The target is the BON domain-containing protein from Bacteria, and the binder is a nanobody of 112 residues.

Target: MDQSNDPADVEMTRKIRDAITSSEGLSVNARNVKVITQGGSVVLRGPVESEQEKQTIESIARNAAGGGRVDNQLEVAPGT
Starting binder: EVQLVESGGGLVQAGGSLRLSCVASGIDVSKNLLAWYRQPPGNERDWVATIVGRVTMYADSVKGRFTVSRDNAKNTLYLQMNSLEPEDTATYYCWDHNNNIWGQGTLVTVSS

In silico complex, binder last:
């Protein structure tokens, strides 16, 4: 899924990014995950450090998407 | 221990306003992902609003009518509800995502 140029989708991506960067305690990987929005749907990609980080980002995306689909492709990859 | 206590619910006529409070202890409301949910009679708990950092998000059904905010000095989360409709009748809960802790809820009844 490619990032849509629809203003509503662009705004959704921006809102999700802002919320992720505003969340204290997220790892650098979690702060750098890819957020892609199209037609009110969200795809999340990239590594995170824990299942809790994965769930935090999913919650943010679901809240921003309202009733839209959230495809959580985040991968828990514990860092060293 | 982490504890959330909601207050401010009550009976209000359609078109009216209420402000709900959620006083937190054991957490710092400025740091956590906090949310309001509501459970209409006989239904599942529905998401209403979320605040994380400076970012607020709202369910479509309340957008433009409800405002979530917090007072860090009082460690309190607020939900300002305007232009209330009978469909807003529910028990309202605050939720701390980080600890997965719920308050006990405060009942809001909106009469037509």
């Amino acid at each position: 899924m490619d990032q849509s140029n629809d203003p509503a989708d662009v705004e959704m991506t921006r809102k999700i990014r802002d919320a992720i960067t505003s969340s204290e305690g997220l790892s650098v990987n979690a702060r750098n995950v890819k957020v892609i929005t199209q037609g009110g749907s969200v795809v999340l990609r990239g590594p995170v450090e824990s299942e809790q980080e994965k769930q935090t980002i999913e919650s943010i995306a679901r809240n921003a998407a309202g009733g839209g689909r959230v495809d959580n492709q985040l991968e828990v990859a514990p860092g060293t | 221990e982490v504890q959330l206590v909601e207050s401010g619910g009550g009976l209000v006529q359609a078109g009216g306003s209420l402000r709900l409070s959620c006083v937190a202890s054991g957490i710092d409301v400025s740091k956590n992902l906090l949310a309001w949910y509501r459970q209409p009679p006989g239904n599942e708990r529905d998401w209403v609003a979320t605040i994380v950092g400076r970012v607020t998000m709202y369910a479509d059904s309340v957008k433009g009518r409800f405002t979530v905010s917090r007072d860090n000095a009082k460690n309190t989360l607020y939900l300002q509800m305007n232009s209330l409709e009978p469909e807003d009748t529910a028990t309202y809960y605050c939720w701390d995502h980080n600890n997965n802790i719920w308050g006990q809820g405060t009942l809001v009844t909106v009469s037509s």

Structures and outcomes alike are computed, not measured: each effect comes from comparing how a structure prediction model scores the interface of one design against another. Numbers run sequentially along each chain as shown.

It is Val55→Tyr/His97→Asn whose consequences for binding are reported here: binding is predicted to worsen by a large margin. In the incumbent, the binder's Val55 (CDR2) sits against the target's Asp18 and Ala19, while His97 (CDR3) lies against Gln55 and Thr56 and hydrogen-bonds to Thr56. The variant has no reliably placed interface, so its new contacts can't be read. Tyr is much bulkier than Val, and Asn lacks the His ring; either could plausibly hurt, and the pair doesn't separate them. The starting design stays the incumbent.

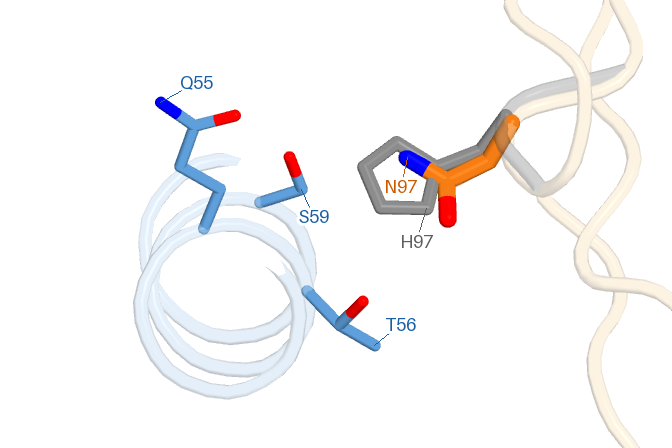
Close-up of His97→Asn, laid onto the earlier design's pose, with the old side chain in gray, the new one in orange and the target's Gln55, Thr56 and Ser59 in blue. Each close-up shows one of several predicted models, with close polar atoms joined by dashes; a bond that most other predictions lack is treated as absent in the text.

Versus the incumbent, Lys31→Leu is predicted to bind far worse. Lys31, in CDR1, rests against the target's Glu24, a positive side chain beside a negative one. Leu is of similar reach but uncharged, so the likely loss is that electrostatic attraction. The model no longer settles on a trustworthy arrangement, and Lys31 stays.

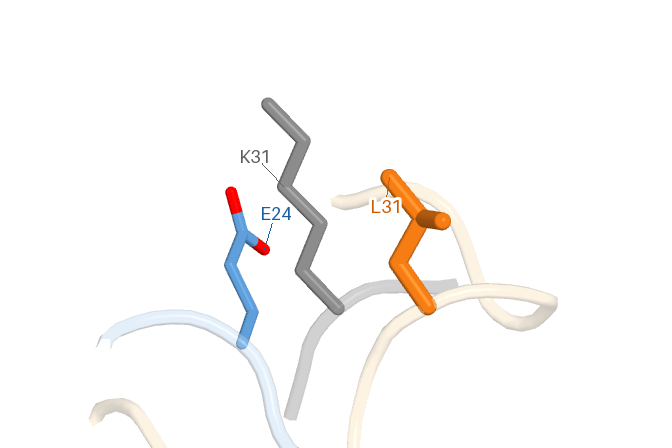
Close-up of Lys31→Leu, with the target's Glu24 drawn.

For the Asn99→His variant, predicted affinity for the target falls sharply relative to the incumbent. This is a CDR3 position with no steady target contact to begin with, so there is no lost contact to blame. The variant's interface can't be placed with confidence either. Perhaps the larger ring disturbs the loop, but the contacts don't explain the result. Asn99 is kept.

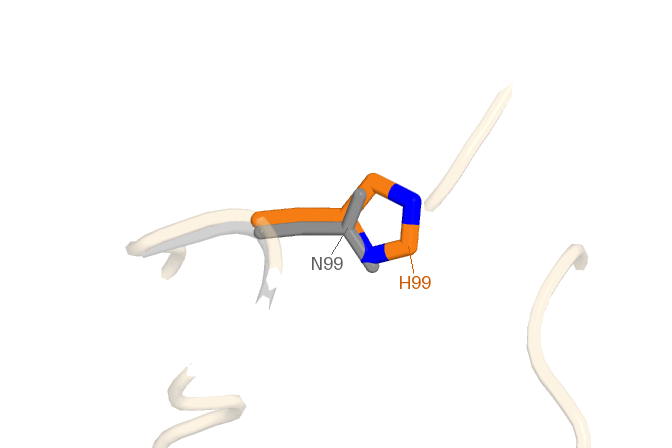
Close-up of Asn99→His, laid onto the earlier design's pose, where no target residue is close enough to be drawn.

With Leu33→Asp/Gly53→Ala, the binder likely ranks far below the incumbent. Leu33 (CDR1) packs against the target's Ile60, one greasy side chain on another; Gly53 (CDR2) only grazes Ser22. A negative charge beside Ile60 is a poor chemical match, which may be the larger problem, but Ala also adds bulk where there was none. With both mutations present and no dependable pose, neither can be singled out. Neither is carried forward.

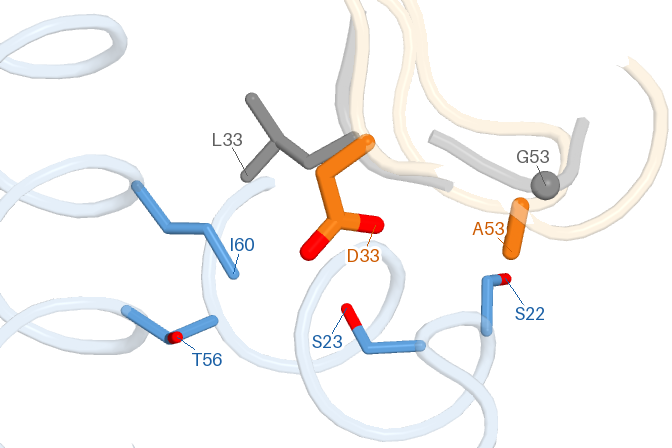
Close-up of Leu33→Asp and Gly53→Ala, laid onto the earlier design's pose, with the target's Ser22, Ser23, Thr56 and Ile60 drawn.

It is Asp28→Ile/Asn32→Gln whose consequences for binding are reported here: binding is predicted to improve. Both residues are in CDR1, and neither has a steady target contact before or after. The changes show up in CDR2 instead. Val52 shifts from the target's Ser23 onto Ile60, and Arg54 now lies against Asp18 while its backbone hydrogen-bonds to Ser22. The effect looks indirect, perhaps through the removal of Asp28's negative charge, though the contacts don't show how, or which mutation matters. Both are carried forward, and this variant becomes the incumbent.

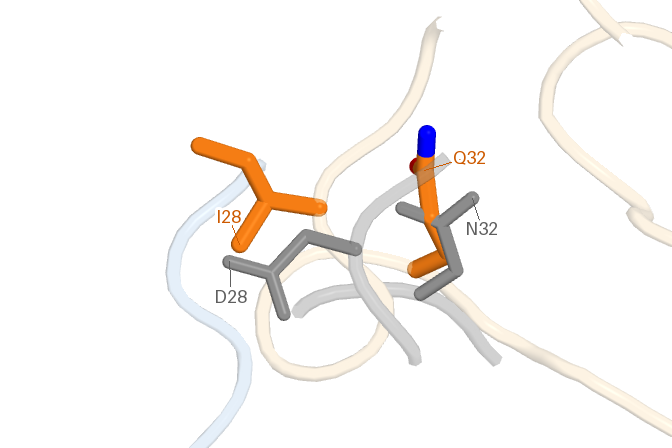
Close-up of Asp28→Ile and Asn32→Gln, where no target residue is close enough to be drawn.

Versus the incumbent, Gly53→Thr is predicted to bind far worse. Gly53 sits in CDR2 and makes only slight contact with the target's Ser22 and Ser23. Thr brings a branched side chain to a spot that had none, so crowding is a reasonable guess. No credible interface comes out of the model to confirm it. Gly53 stays.

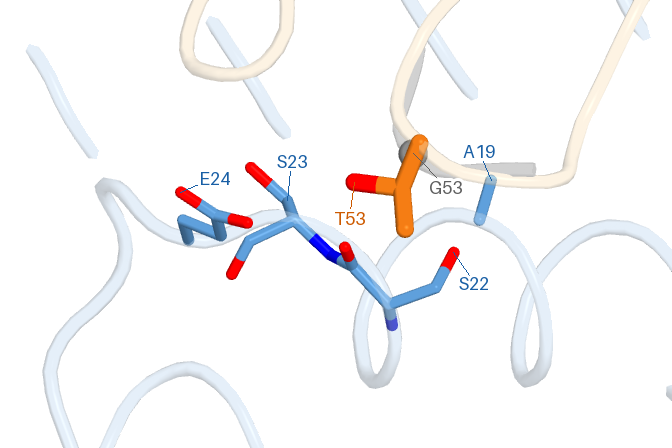
Close-up of Gly53→Thr, laid onto the earlier design's pose, with the target's Ala19, Ser22, Ser23 and Glu24 drawn.

For the Leu33→Gln/Gly53→Arg variant, predicted affinity drops a long way relative to the incumbent. Leu33 again gives up its greasy contact with the target's Ile60, this time for a polar amide, while Gly53, still just brushing Ser22 and Ser23, takes on a long charged side chain. Lost hydrophobicity and added bulk are both plausible causes, but the two come together and the modelled pose is too uncertain to apportion blame. Both mutations are dropped.

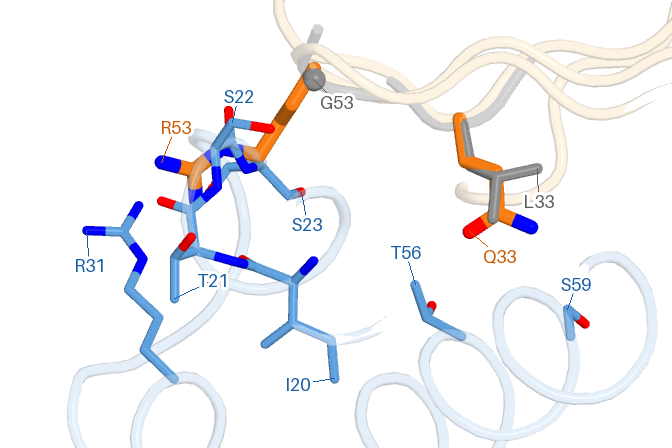
Close-up of Leu33→Gln and Gly53→Arg, laid onto the earlier design's pose, with target residues including Ser22, Ser23, Thr56 and Ser59 drawn.

With Val55→Ile/Met57→Leu, the binder likely ranks far below the incumbent. These are conservative swaps in CDR2, greasy for greasy. Val55 lies against the target's Lys15, Asp18 and Ala19, and Met57 covers Ile60, Asn63 and Ala64. Since hydrophobic character is retained at both positions, polarity can't explain the drop; side-chain shape might, but there is no firm pose to check. Val55 and Met57 remain.

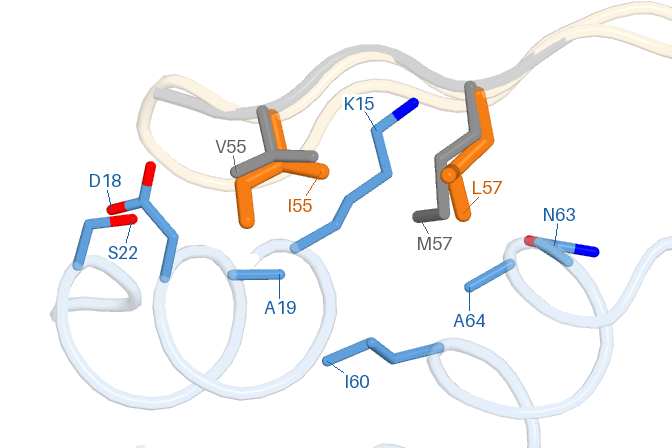
Close-up of Val55→Ile and Met57→Leu, laid onto the earlier design's pose, with target residues including Lys15, Asp18, Ala19, Ile60, Asn63 and Ala64 drawn.

It is Val52→Ile whose consequences for binding are reported here: binding is predicted to worsen, though less drastically than in a collapse of the interface. Here the contacts can be read. Val52 (CDR2) packs against the target's Ile60; the Ile replacement sits against Ala19 and Ser23 instead. Nearby, Arg54 loses its contacts with Asp18 and Ser22, including the backbone hydrogen bond to Ser22. The extra carbon probably shifts the loop slightly. Val52 stays.

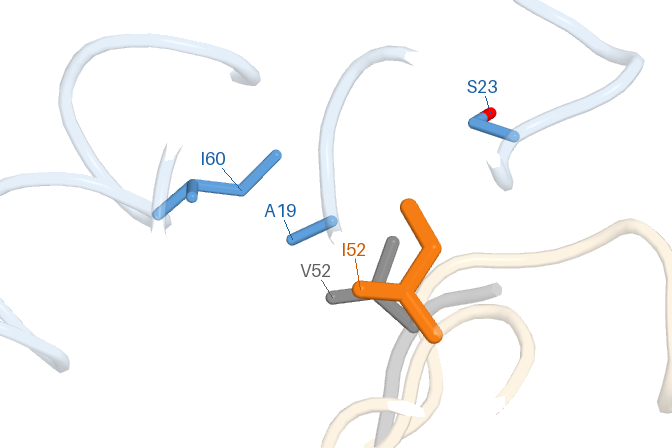
Close-up of Val52→Ile, with the target's Ala19, Ser23 and Ile60 drawn.

Versus the incumbent, Val55→Pro/His97→Arg is predicted to bind far worse. Val55 supplies the CDR2 contacts with the target's Lys15, Asp18 and Ala19, and His97 supplies the CDR3 packing on Gln55 and Thr56 plus a hydrogen bond to Thr56. Pro restricts the backbone, and Arg is longer and more strongly charged than His. Either could upset the fit, but the model gives no dependable interface and the pair can't be untangled. The incumbent is unchanged.

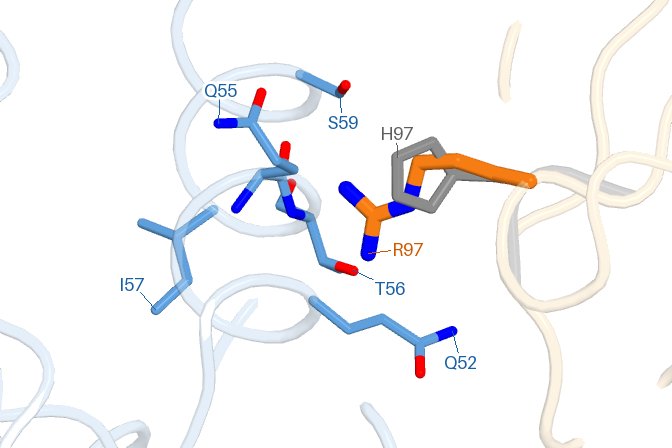
Close-up of His97→Arg, laid onto the earlier design's pose, with target residues including Gln52, Gln55, Thr56 and Ser59 drawn.

For the Lys31→Asn variant, predicted affinity falls relative to the incumbent. Asn31 still touches the target's Glu24, so contact alone isn't enough. What disappears is the positive charge facing that Glu, which also fits the poor showing of Leu here. Arg54 loses its contacts with Asp18 and Ser22 as well, so the damage reaches beyond CDR1. Lys31 is retained.

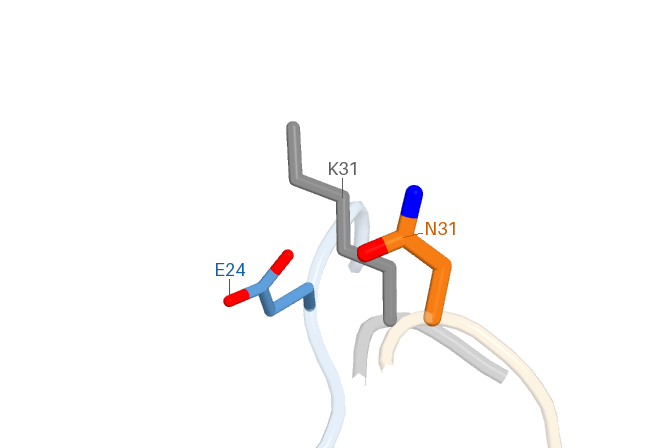
Close-up of Lys31→Asn, with the target's Glu24 drawn.

With Leu33→Tyr/Arg54→Asp, the binder likely ranks far below the incumbent. Leu33 packs on the target's Ile60, while Arg54 forms a salt bridge with Asp18, packs on Asp18 and Ser22, and hydrogen-bonds to Ser22 through its backbone. Putting Asp at 54 sets negative against negative, a likely source of repulsion. Tyr33 is also larger and more polar than Leu, and without a reliable pose its share is unknown. Neither mutation is kept.

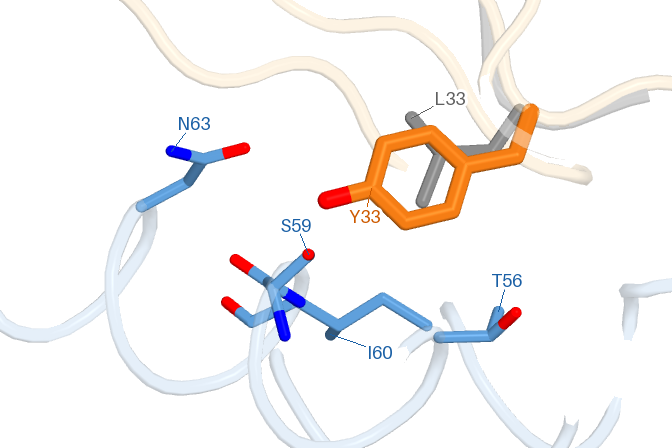
Close-up of Leu33→Tyr, laid onto the earlier design's pose, with the target's Thr56, Ser59, Ile60 and Asn63 drawn.

It is Met57→Tyr whose consequences for binding are reported here: binding is predicted to worsen severely. Met57, in CDR2, covers the target's Ile60, Asn63 and Ala64. Tyr offers a broad ring but also a polar hydroxyl, which may sit badly against such a largely greasy patch. The interface isn't modelled confidently enough to verify that. Met57 stays.

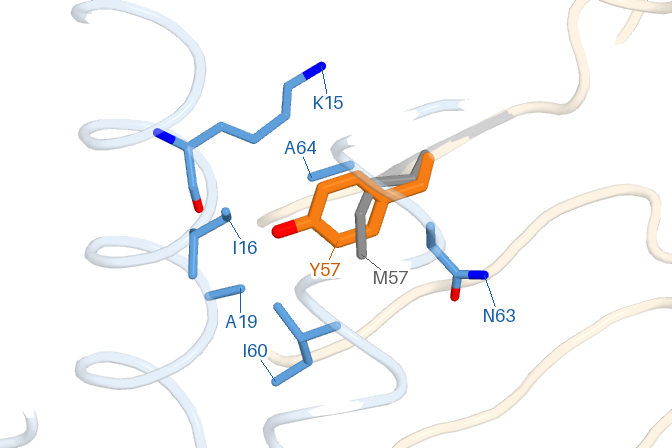
Close-up of Met57→Tyr, laid onto the earlier design's pose, with target residues including Lys15, Ala19, Ile60, Asn63 and Ala64 drawn.

Versus the incumbent, Thr50→Ser is predicted to bind far worse. Thr50 (CDR2) hydrogen-bonds to the target's Asn63, and Ser keeps that bond. The losses are elsewhere: Met57 comes off Ile60, and His97 loses both its packing on Gln55 and its hydrogen bond to Thr56. Ser lacks Thr's methyl group, so that small piece of bulk may help hold the arrangement together. Thr50 is kept.

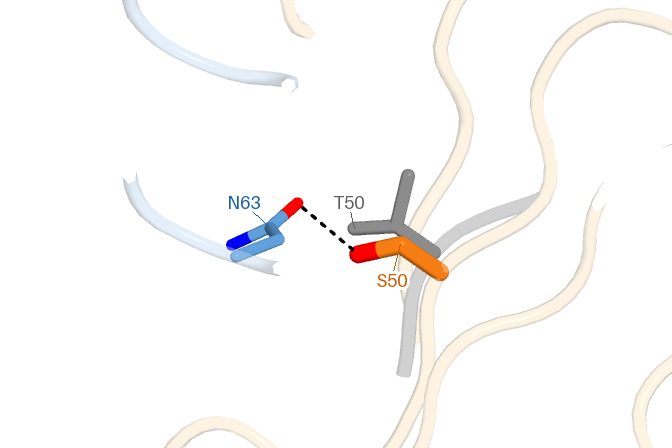
Close-up of Thr50→Ser, with the target's Asn63 drawn.

For the Met57→Phe variant, predicted affinity for the target rises relative to the incumbent. Phe57 keeps the contacts with the target's Ile60, Asn63 and Ala64 and adds Lys15 and Ala19. Thr50 now also packs on Asn63, and the backbone of Thr56 hydrogen-bonds to Lys15. A flat, wholly nonpolar ring seems to suit this patch, where Tyr, with its hydroxyl, did not. Phe57 is carried forward in the new incumbent.

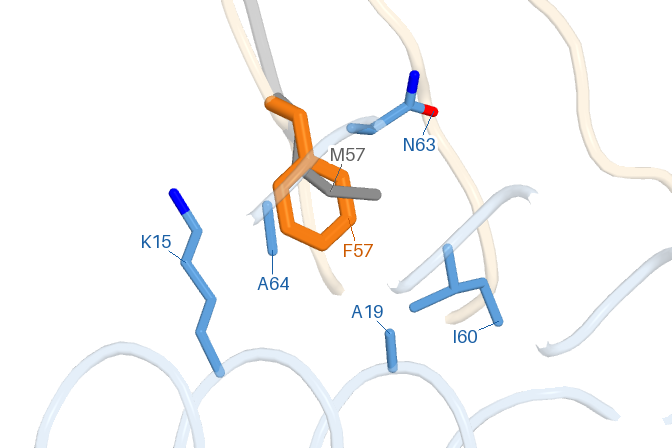
Close-up of Met57→Phe, with the target's Lys15, Ala19, Ile60, Asn63 and Ala64 drawn.

With Arg54→Ile/Thr56→Val, the binder likely ranks below the incumbent. Ile54 still packs on the target's Ser22 and keeps the backbone hydrogen bond there, but the salt bridge to Asp18 is gone, as expected for an uncharged side chain. Val56 merely grazes Lys15, without the backbone hydrogen bond, and Val55 no longer packs on Lys15. The lost charge pair is a likely contributor, though the two mutations aren't separated. Arg54 and Thr56 stay.

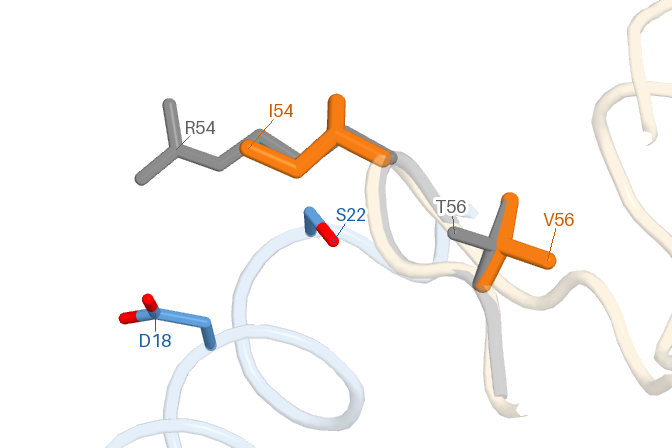
Close-up of Arg54→Ile and Thr56→Val, with the target's Asp18 and Ser22 drawn.

It is Thr56→Ile/Phe57→Tyr whose consequences for binding are reported here: binding is predicted to worsen greatly. Thr56 contributes a backbone hydrogen bond to the target's Lys15, and Phe57 spreads over Lys15, Ala19, Ile60, Asn63 and Ala64. The Tyr hydroxyl is again a plausible culprit, but Ile56 arrives with it and no trustworthy pose emerges. The incumbent stands.

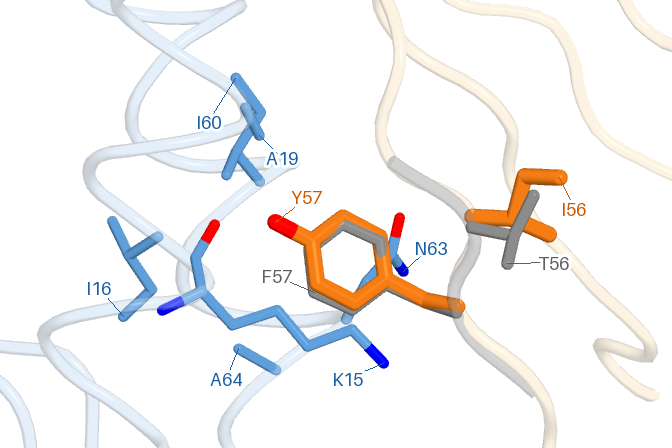
Close-up of Phe57→Tyr and Thr56→Ile, laid onto the earlier design's pose, with target residues including Lys15, Ala19, Ile60, Asn63 and Ala64 drawn.

Versus the incumbent, Thr50→Asn is predicted to bind far worse. Thr50 both packs on and hydrogen-bonds to the target's Asn63. Asn could in principle hydrogen-bond too, but it is larger and lacks the methyl group, so the snug fit probably suffers. The model can't place this interface firmly. Thr50 stays.

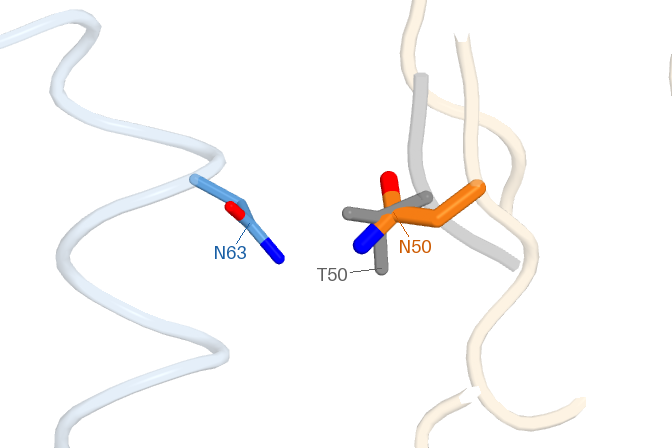
Close-up of Thr50→Asn, with the target's Asn63 drawn.

For the His97→Ser variant, predicted affinity falls relative to the incumbent. His97 packs on the target's Gln55 and Thr56 and hydrogen-bonds to Ser59; Ser97 just skims Thr56 and Ser59. Leu33 picks up packing on Thr56, which evidently doesn't compensate. Ser is probably too small to replace the ring. His97 is kept.

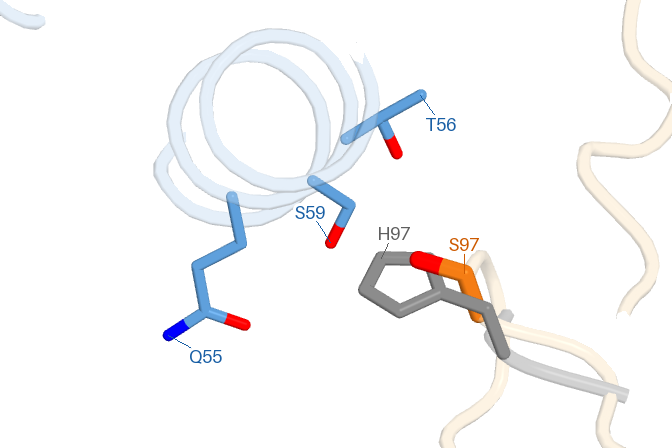
Close-up of His97→Ser, with the target's Gln55, Thr56 and Ser59 drawn.

The overall best is therefore the starting design with Asp28→Ile, Asn32→Gln and Met57→Phe. It is predicted to bind far better than the start, with moderate confidence in its modelled interface.

Final binder: EVQLVESGGGLVQAGGSLRLSCVASGIIVSKQLLAWYRQPPGNERDWVATIVGRVTFYADSVKGRFTVSRDNAKNTLYLQMNSLEPEDTATYYCWDHNNNIWGQGTLVTVSS

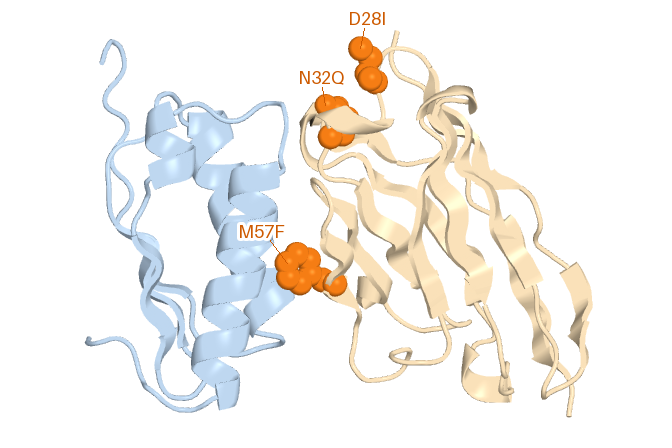
The whole final complex, with the target in pale blue, the binder in pale orange and the side chains that differ from the start as orange spheres.

So what does this target want? The predictions favor a CDR2-centered interface with a nonpolar aromatic at 57, where Phe covers the target's Ile60, Ala19 and Ala64 and the neighboring parts of Lys15 and Asn63. Tyr there is best avoided. Around that patch, they favor positive charge facing the target's acids: Lys31 by Glu24 and Arg54 by Asp18, with the case for Arg54 resting only on paired mutations. Thr50 looks like a close fit to Asn63, since neither Ser nor Asn replaces it well, and Val52 is preferred over Ile. At 97, His provides packing and a hydrogen bond that Ser doesn't match.

Some advice is softer. Keep Gly53 free of a side chain: Thr alone is predicted to be harmful, while Ala and Arg were only seen in pairs. Keep Leu33 and Val55 too, though their replacements always came with a second mutation. Asn99 is worth leaving alone even without a contact to explain why, and the paired CDR1 changes at 28 and 32 are a reminder that residues away from the target can still shift the predicted interface.